# Side-chain changes in a minibinder against the toxin RelE

The starting design was an 89-residue minibinder that laid two helices against RelE, a bacterial addiction module toxin.

Target sequence: MRPQAELDIDEAYRWYEMQRDGLGDAFLQSVSDALERIKENPDGYQLIDGQKRRVLLHGFPYSLFFTIVDETVAVLGCFHASRNPTVWKKRR

Starting binder: SEREAELRYAEEEIEAYRSMIEQVEQQFRDTQANFREVLRRLAAGEGSPRELRRELRQLRRVLRRQREDIADSRRYLREHIEERRRLRQ

This is the structural model for those sequences.
């Protein structure tokens, strides 16, 4: 997990906790579940920009963006659906 | 007020899911176009049949996931629309 992706997730977690107690924990669970899906079949996600792939979170309008480096999954970011695509396209 | 904050949250989620659905629907159409092109190449004898068949299998899996993602996102959207309606009562 890239440090910038960890910050994205922490920012979203804090925002959801401000909306409703426990919603941030549900968000983190959805991130964990998405990571498990990626690990099961990382090549099964379509390339969407160069070497970047996208997985949607269940229950939240966020996506994880990731790449595969030397057979290892690298999560580049976690972005809200309304976020400008240029932000995640710049992540390495 | 708490009710007003819940309404704002519901409205933000509705807009977000509409945007997500549009994005995934576009990705689905792009994947369908790719699937049709690979199928055309296979039928025309262009490239390796074994590799093209493997690509078709992968694209079929991607299409299935995209279909599920669209259905899930539409369900979440409906839930937030219903919550907004409840909060407006």
């Amino acid at each position: 997990m890239r440090p910038q992706a960890e910050l994205d997730i922490d920012e979203a977690y804090r925002w959801y906790e401000m909306q409703r107690d426990g919603l941030g924990d549900a968000f983190l669970q959805s991130v964990s579940d998405a990571l498990e899906r990626i690990k099961e079949n990382p090549d099964g996600y379509q390339l969407i920009d160069g070497q970047k792939r996208r997985v949607l979170l269940h229950g939240f309008p966020y996506s994880l963006f990731f790449t595969i480096v030397d057979e290892t999954v690298a999560v580049l970011g976690c972005f809200h659906a309304s976020r400008n695509p240029t932000v995640w396209k710049k992540r390495r | 007020s708490e009710r007003e904050a819940e309404l704002r949250y519901a409205e933000e989620e509705i807009e977000a899911y509409r945007s997500m659905i549009e994005q995934v629907e576009q990705q689905f159409r792009d994947t369908q176009a790719n699937f049709r092109e690979v199928l055309r190449r296979l039928a025309a004898g262009e490239g390796s049949p074994r590799e093209l068949r493997r690509e078709l299998r992968q694209l079929r899996r991607v299409l299935r996931r995209q279909r599920e993602d669209i259905a899930d996102s539409r369900r979440y959207l409906r839930e937030h629309i219903e919550e907004r309606r409840r909060l407006r009562q």

The binder's first helix ran from a helical patch around target Trp15, across the loop carrying Pro61, to the strand bearing Arg54 and Leu56. Its second helix met the target loops around Gln46 and Gly59. Every structure and outcome here was computed, and none was confirmed by experiment. Each candidate was compared with the parent sequence, meaning the best design up to that point.

## The first helix, from target Trp15 to Arg54

The first candidate combined E12Q and A16L. Binder Glu12 had grazed target Trp15, and Ala16 had rested on target Pro61. For this binder, the pair was predicted to hinder binding greatly, and no reliable complex emerged. Leucine may have been too bulky to sit against the proline, though the two changes were not separated.

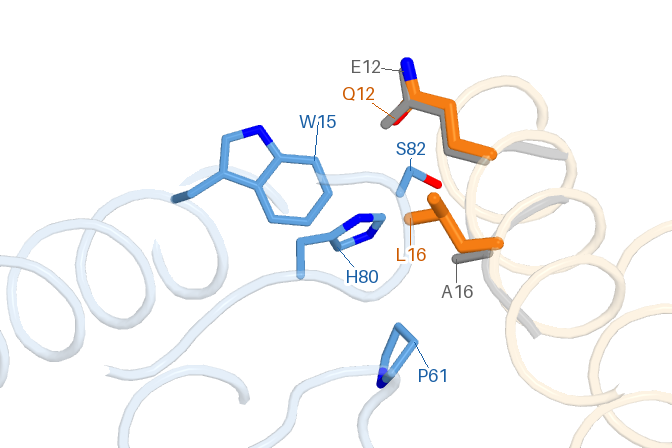
A16L and E12Q overlaid on the parent's pose, with old side chains gray, new ones orange, and target Trp15, Pro61, His80 and Ser82 blue. These views use one predicted model apiece and draw its polar contacts as dashes; the text counts only contacts that most of the models share.

Next came M20S with Q23N. Binder Met20 had nestled among target Leu56, Pro61, Tyr62 and Ala81, while Gln23 hydrogen-bonded to target Arg54 and the Ala81 backbone. Modelled binding dropped sharply, leaving the binder's position uncertain. The shorter side chains probably could not reach those partners.

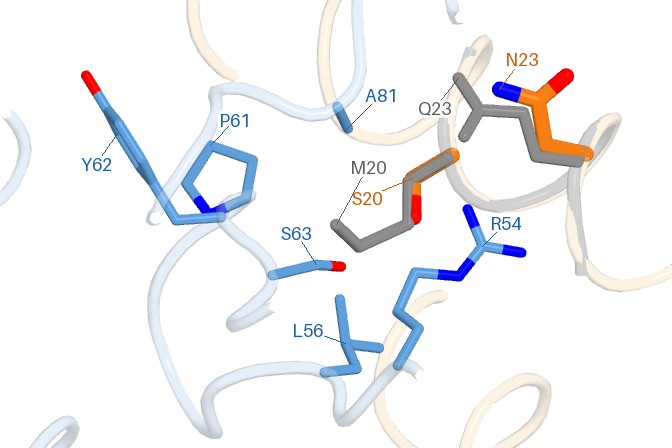
M20S and Q23N beside target Arg54, Leu56, Pro61, Tyr62 and Ala81.

Y9N replaced a binder ring that lay against target Trp15, Tyr16, Gln19 and Leu23. Relative to the parent sequence, it made a far poorer predicted binder, with no dependable placement. This single change suggested that the largely aromatic and hydrophobic patch needed more cover than a small amide could give.

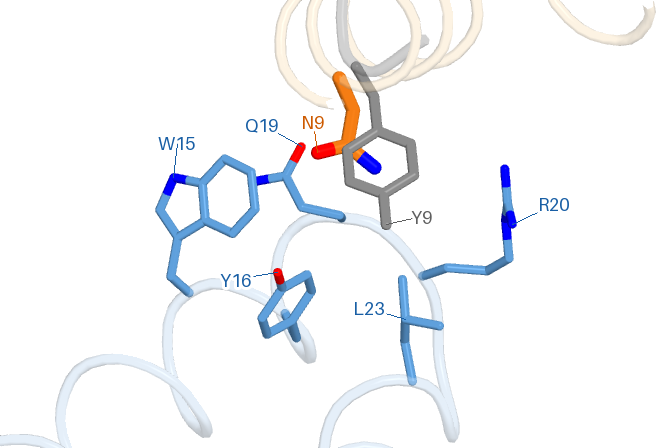
Y9N on the parent's pose, with target Trp15, Tyr16, Gln19 and Leu23.

E12K and A16I altered the binder positions next to target Trp15 and Pro61. The variant was computed to be strongly affinity-lowering, and its contacts could not be read with confidence. Branched isoleucine might have crowded the proline, although the charge reversal could also have contributed.

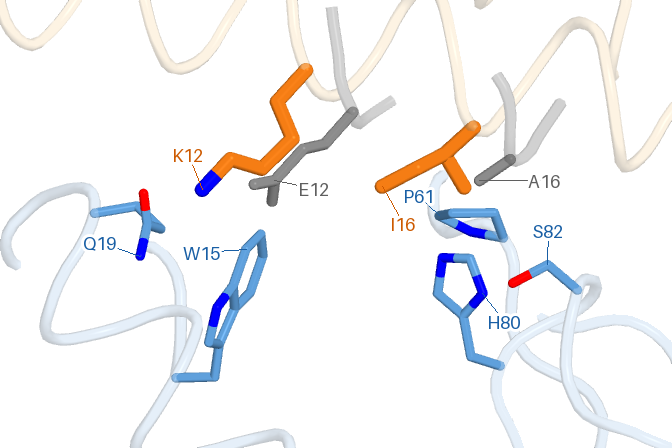
A16I and E12K near target Trp15, Pro61 and His80.

E13M and A16D changed two binder residues that both leaned on target Pro61. They made predicted binding weaker. Both still touched the proline, and Asp16 added a hydrogen bond to target His80. Farther along, target Arg54 switched its hydrogen bond from binder Gln23 to Gln27, and binder Val24 left target Leu56. The helix may have shifted at a cost that the new bond did not repay.

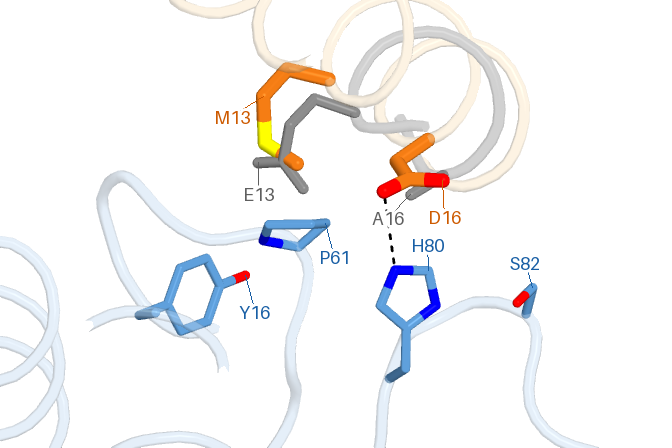
A16D and E13M with target Tyr16, Pro61 and His80.

## Target Leu56 and the neighbouring loops

Y17A came with S19T. Binder Tyr17 had covered target Phe60 and Pro61 and hydrogen-bonded to the backbone of Gly59 and Phe60, while Ser19 only brushed target Ala81 and Ser82. The changes were predicted to hinder binding severely and gave no clear docking arrangement. Losing the ring seemed the likelier cause, given how much it had touched.

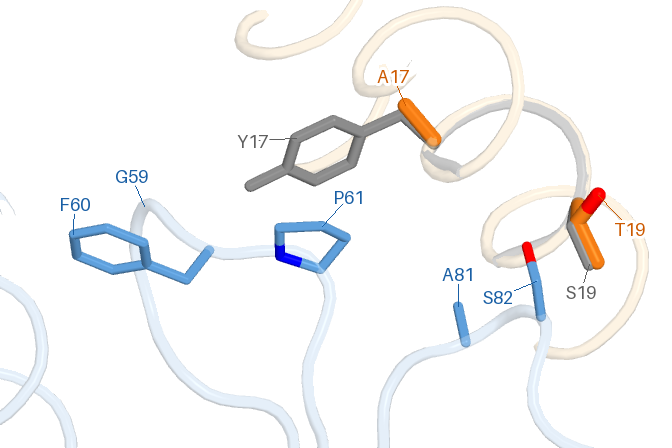
Y17A and S19T on the parent's pose, with target Gly59, Phe60, Pro61, Ala81 and Ser82.

On the binder's second helix, D69V replaced an aspartate lying against target Leu56. Computed binding fell steeply, and the binder could not be placed reliably. The contacts did not explain this, since valine would seem a natural partner for leucine. Its branching near the backbone, which helices tolerate poorly, was one possible cause.

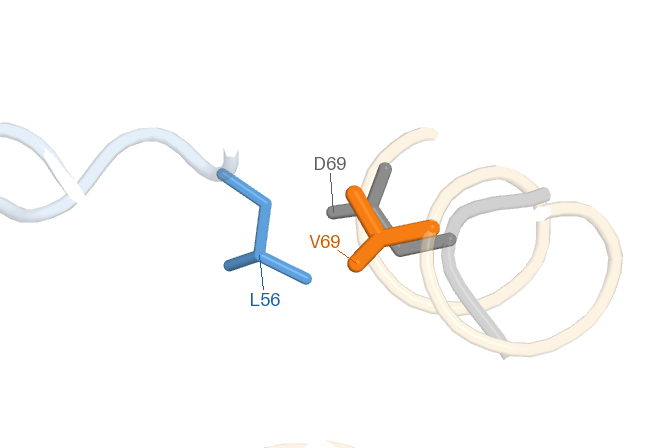
D69V on the parent's pose beside target Leu56.

Y17W exchanged the binder tyrosine on the target's Gly59 to Pro61 loop for a larger aromatic. It made a better predicted binder and became the parent sequence. Trp17 lost the backbone hydrogen bonds but lay across target Gly59, Phe60 and Pro61. Broad coverage of this loop apparently mattered more than the tyrosine's hydroxyl.

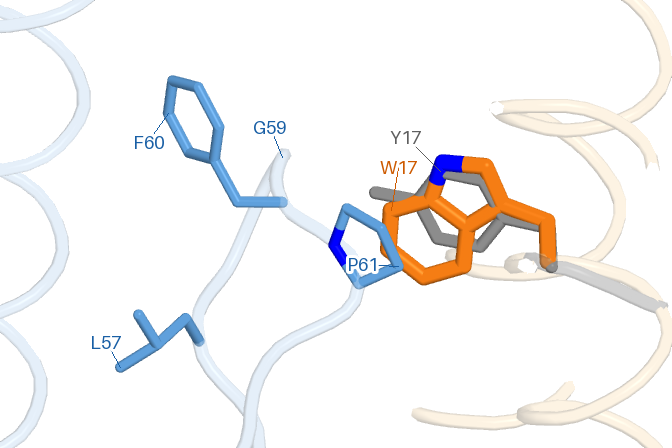
Y17W with target Leu57, Gly59, Phe60 and Pro61.

S19L and A43R followed. In the new parent, binder Ser19 hydrogen-bonded to the backbone of target Ala81, and Ala43 had no consistent target contact. The variant was predicted to be affinity-enhancing, and both changes were carried forward. Leu19 settled against target Ser82, while binder Arg65 lost touch with target Gly44. Arg43 found no lasting partner, so the leucine's packing was the more plausible explanation, although it was never tested alone.

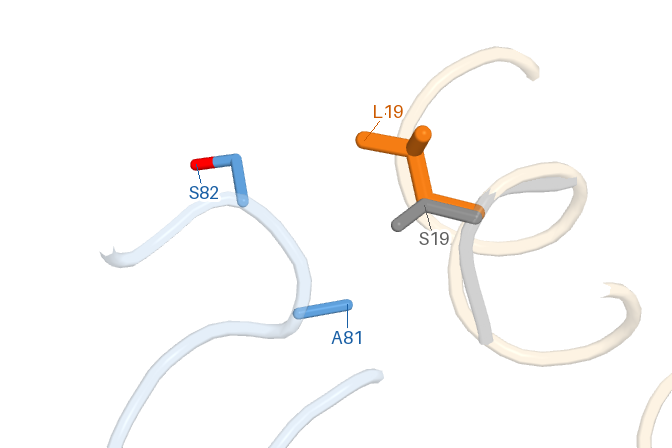
S19L next to target Ala81 and Ser82.

## The target's helical patch and the rim of Pro61

Y9E and E13I changed the binder tyrosine on the target's Trp15 patch and the glutamate on target Pro61. Together they made modelled binding much weaker. Glu9 only skimmed target Gln19, and Ile13 made no consistent contact. Some packing appeared elsewhere, but binder Gln66 lost its hydrogen bond to target Gln46. As with Y9N, uncovering the patch was the likely problem.

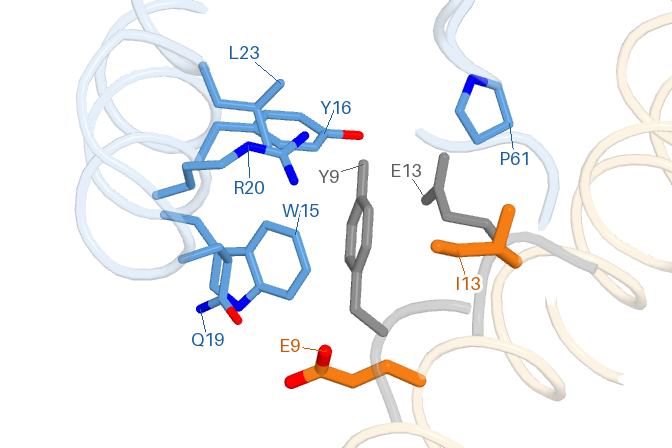
Y9E and E13I with target Trp15, Tyr16, Gln19, Leu23 and Pro61.

E13A was paired with Y76A. Binder Glu13 had touched target Pro61, and Tyr76 had lain on target His58 and Gly59, hydrogen-bonding to the glycine's backbone. The pair was predicted to hinder binding. Neither alanine kept a hold on the target, so either lost contact could have been responsible.

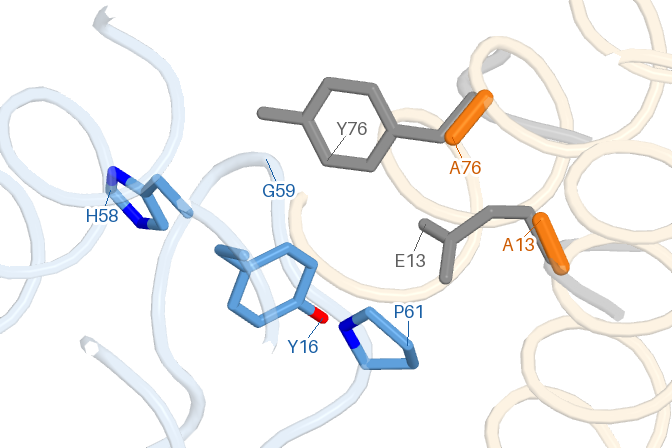
Y76A and E13A with target His58, Gly59 and Pro61.

E12D and A16M replaced the binder residues that brushed target Trp15 and rested on Pro61. Predicted binding dropped heavily, with no trustworthy structure of the complex. Even flexible methionine seemed not to fit at position 16, though the accompanying change again left room for doubt.

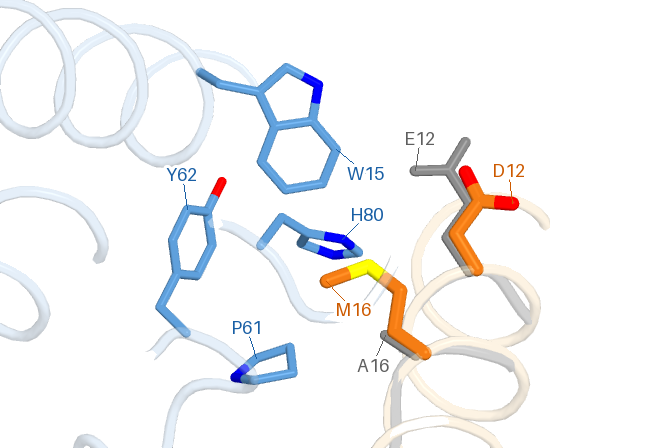
A16M and E12D on the parent's pose, with target Trp15, Pro61, Tyr62 and His80.

## From the target's Gln46 loop to the centre of the site

E12S and Q27G shortened two binder side chains. Glu12 had grazed target Trp15, while Gln27 had lain against target Arg54 and hydrogen-bonded to it. The result was a better predicted binder, and both changes entered the parent sequence. Ser12 still grazed Trp15, and Gly27 just reached target Gln46. Binder Val62 gained contact with target Gly44 and Tyr45, while hydrogen bonds from binder Thr31 to target Gln46 and from binder Gln58 to the target Asp43 backbone disappeared. Removing bulk may have let the helices settle differently, but the contacts offered no clear explanation.

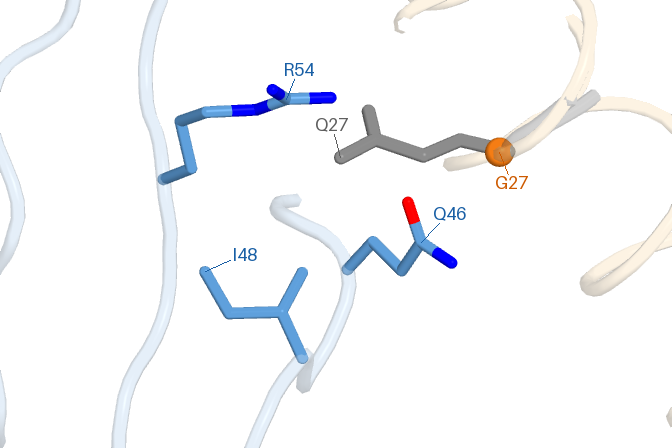
Q27G with target Gln46, Ile48 and Arg54.

D69A trimmed the binder aspartate on target Leu56. It was computed to be roughly affinity-preserving and was not kept. Ala69 scarcely reached the leucine, so neither the charge nor that contact appeared essential. The D69V result, on an earlier parent, therefore probably reflected something about valine itself.

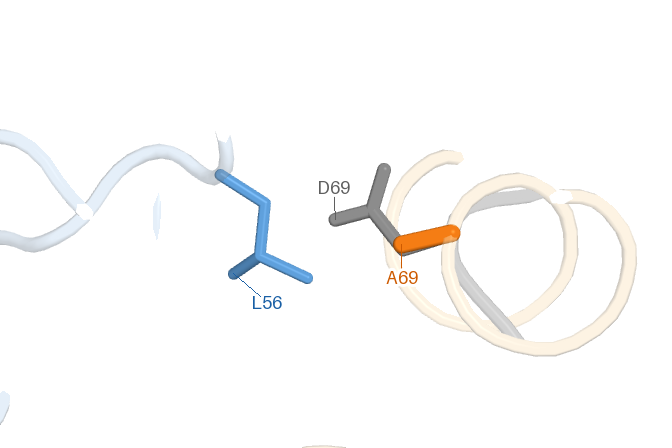
D69A beside target Leu56.

A16D and D69W changed the binder's contacts with target Pro61 and Leu56, respectively. They made predicted binding far weaker and left no convincing bound arrangement. A charge in the tight space by the proline, a large ring by the leucine, or both could have been to blame.

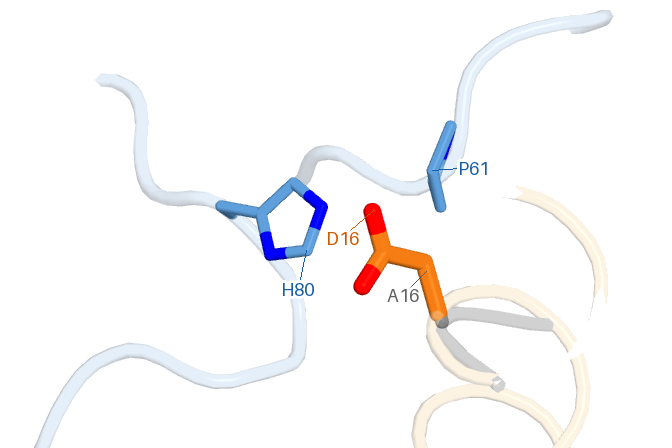
A16D on the parent's pose, with target Pro61 and His80.

A16T and M20Y enlarged the binder alanine on target Pro61 and the methionine among target Leu56, Pro61, Tyr62 and Ala81. This was predicted to hinder binding greatly. Thr16 touched target Pro61 and His80. Tyr20 kept Leu56 and Ala81 and hydrogen-bonded to target Ser63, but lost Pro61 and Tyr62. A rigid ring perhaps fitted this hollow less well than methionine, and threonine may have added crowding.

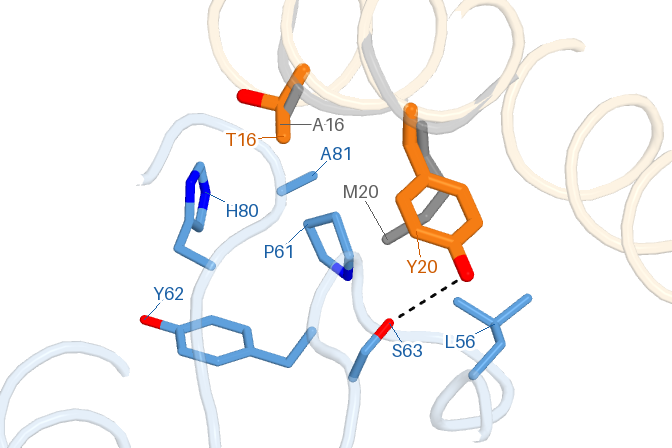
M20Y and A16T with target Leu56, Pro61, Tyr62, Ser63, His80 and Ala81.

A16G and R65K altered binder residues resting on target Pro61 and Tyr45. Modelled binding held about steady, and the parent sequence stayed. Gly16 lightly touched target Pro61, His80 and Ala81, while Lys65 kept the contact with Tyr45. This fitted the idea that position 16 mainly needed to be small.

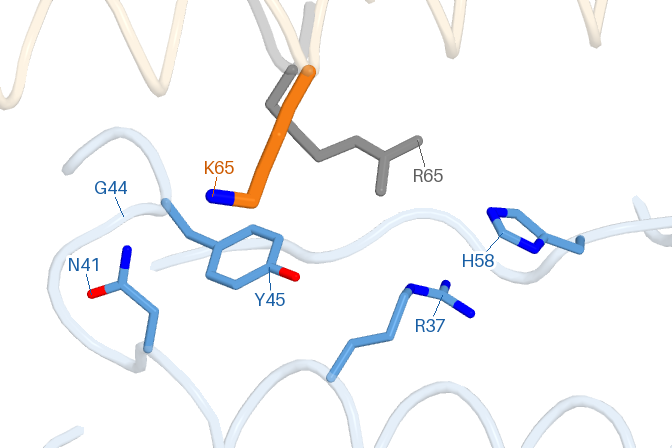
R65K near target Asn41, Gly44 and Tyr45.

W17L and Y76S removed two binder rings, one spanning target Gly59 to Pro61 and the other on target His58 and Gly59. Relative to the parent sequence, this made a poorer predicted binder. Leu17 retained only Pro61, and Ser76 hardly reached Gly59. Binder Asp69 gained a hydrogen bond to target His58 and binder Asp72 came against that histidine, apparently without making up for the lost aromatic surface.

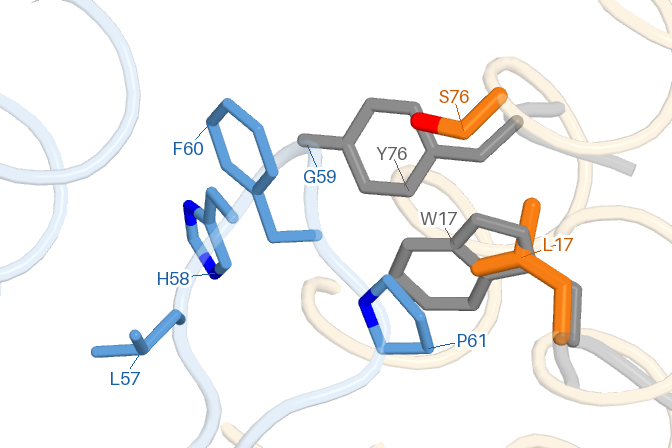
W17L and Y76S along the target loop from Leu57 to Pro61.

V24L lengthened a binder side chain that sat on target Leu56. It made predicted binding essentially no different and was not adopted. Leu24 only brushed target Arg54 and Leu56. Binder Trp17 picked up target Leu56 and binder Gln58 met target Asp43, while binder Val62 lost target Tyr45, so the gains and losses may have cancelled.

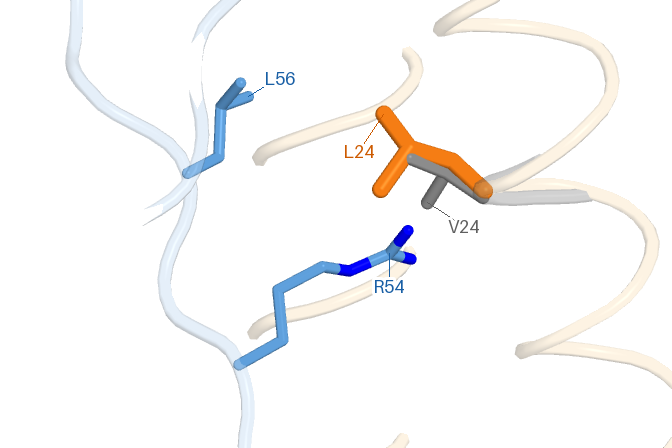
V24L with target Arg54 and Leu56.

## The interface as a whole

The best design carried E12S, Y17W, S19L, Q27G and A43R, and was predicted to bind far better than the start, with a confidently modelled interface.

Final binder: SEREAELRYAESEIEAWRLMIEQVEQGFRDTQANFREVLRRLRAGEGSPRELRRELRQLRRVLRRQREDIADSRRYLREHIEERRRLRQ

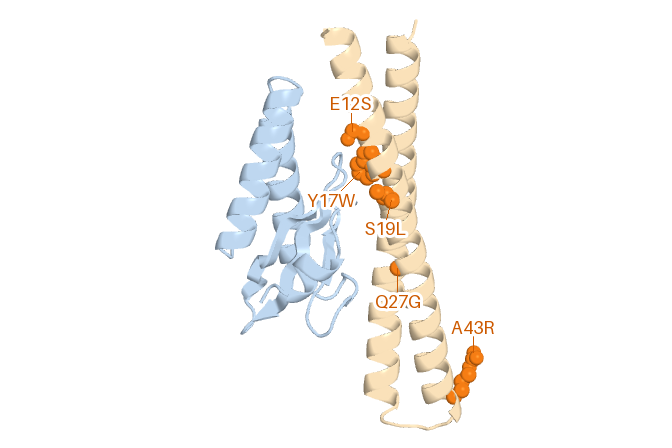
The final complex, with the target pale blue, the binder pale orange, and side chains that differ from the start as orange spheres.

The predictions favored aromatic cover at two places on RelE: binder Tyr9 on the helical patch around target Trp15, and binder Trp17 on the target's Gly59 to Pro61 loop. Single changes supported both. Paired changes also pointed to keeping binder Tyr76 on that loop's His58 side, flexible Met20 between target Leu56 and Tyr62, and Gln23 within hydrogen-bonding reach of target Arg54. Leucine at binder position 19 and small residues at 12 and 27 accompanied predicted gains, though their individual shares remained unknown.

The predictions also favored leaving room for target Pro61, since every candidate with something larger than alanine at binder position 16 fared worse, albeit always alongside another change. They argued against stripping the interface rings, against valine at binder position 69, and against giving up close packing for the sake of an extra hydrogen bond.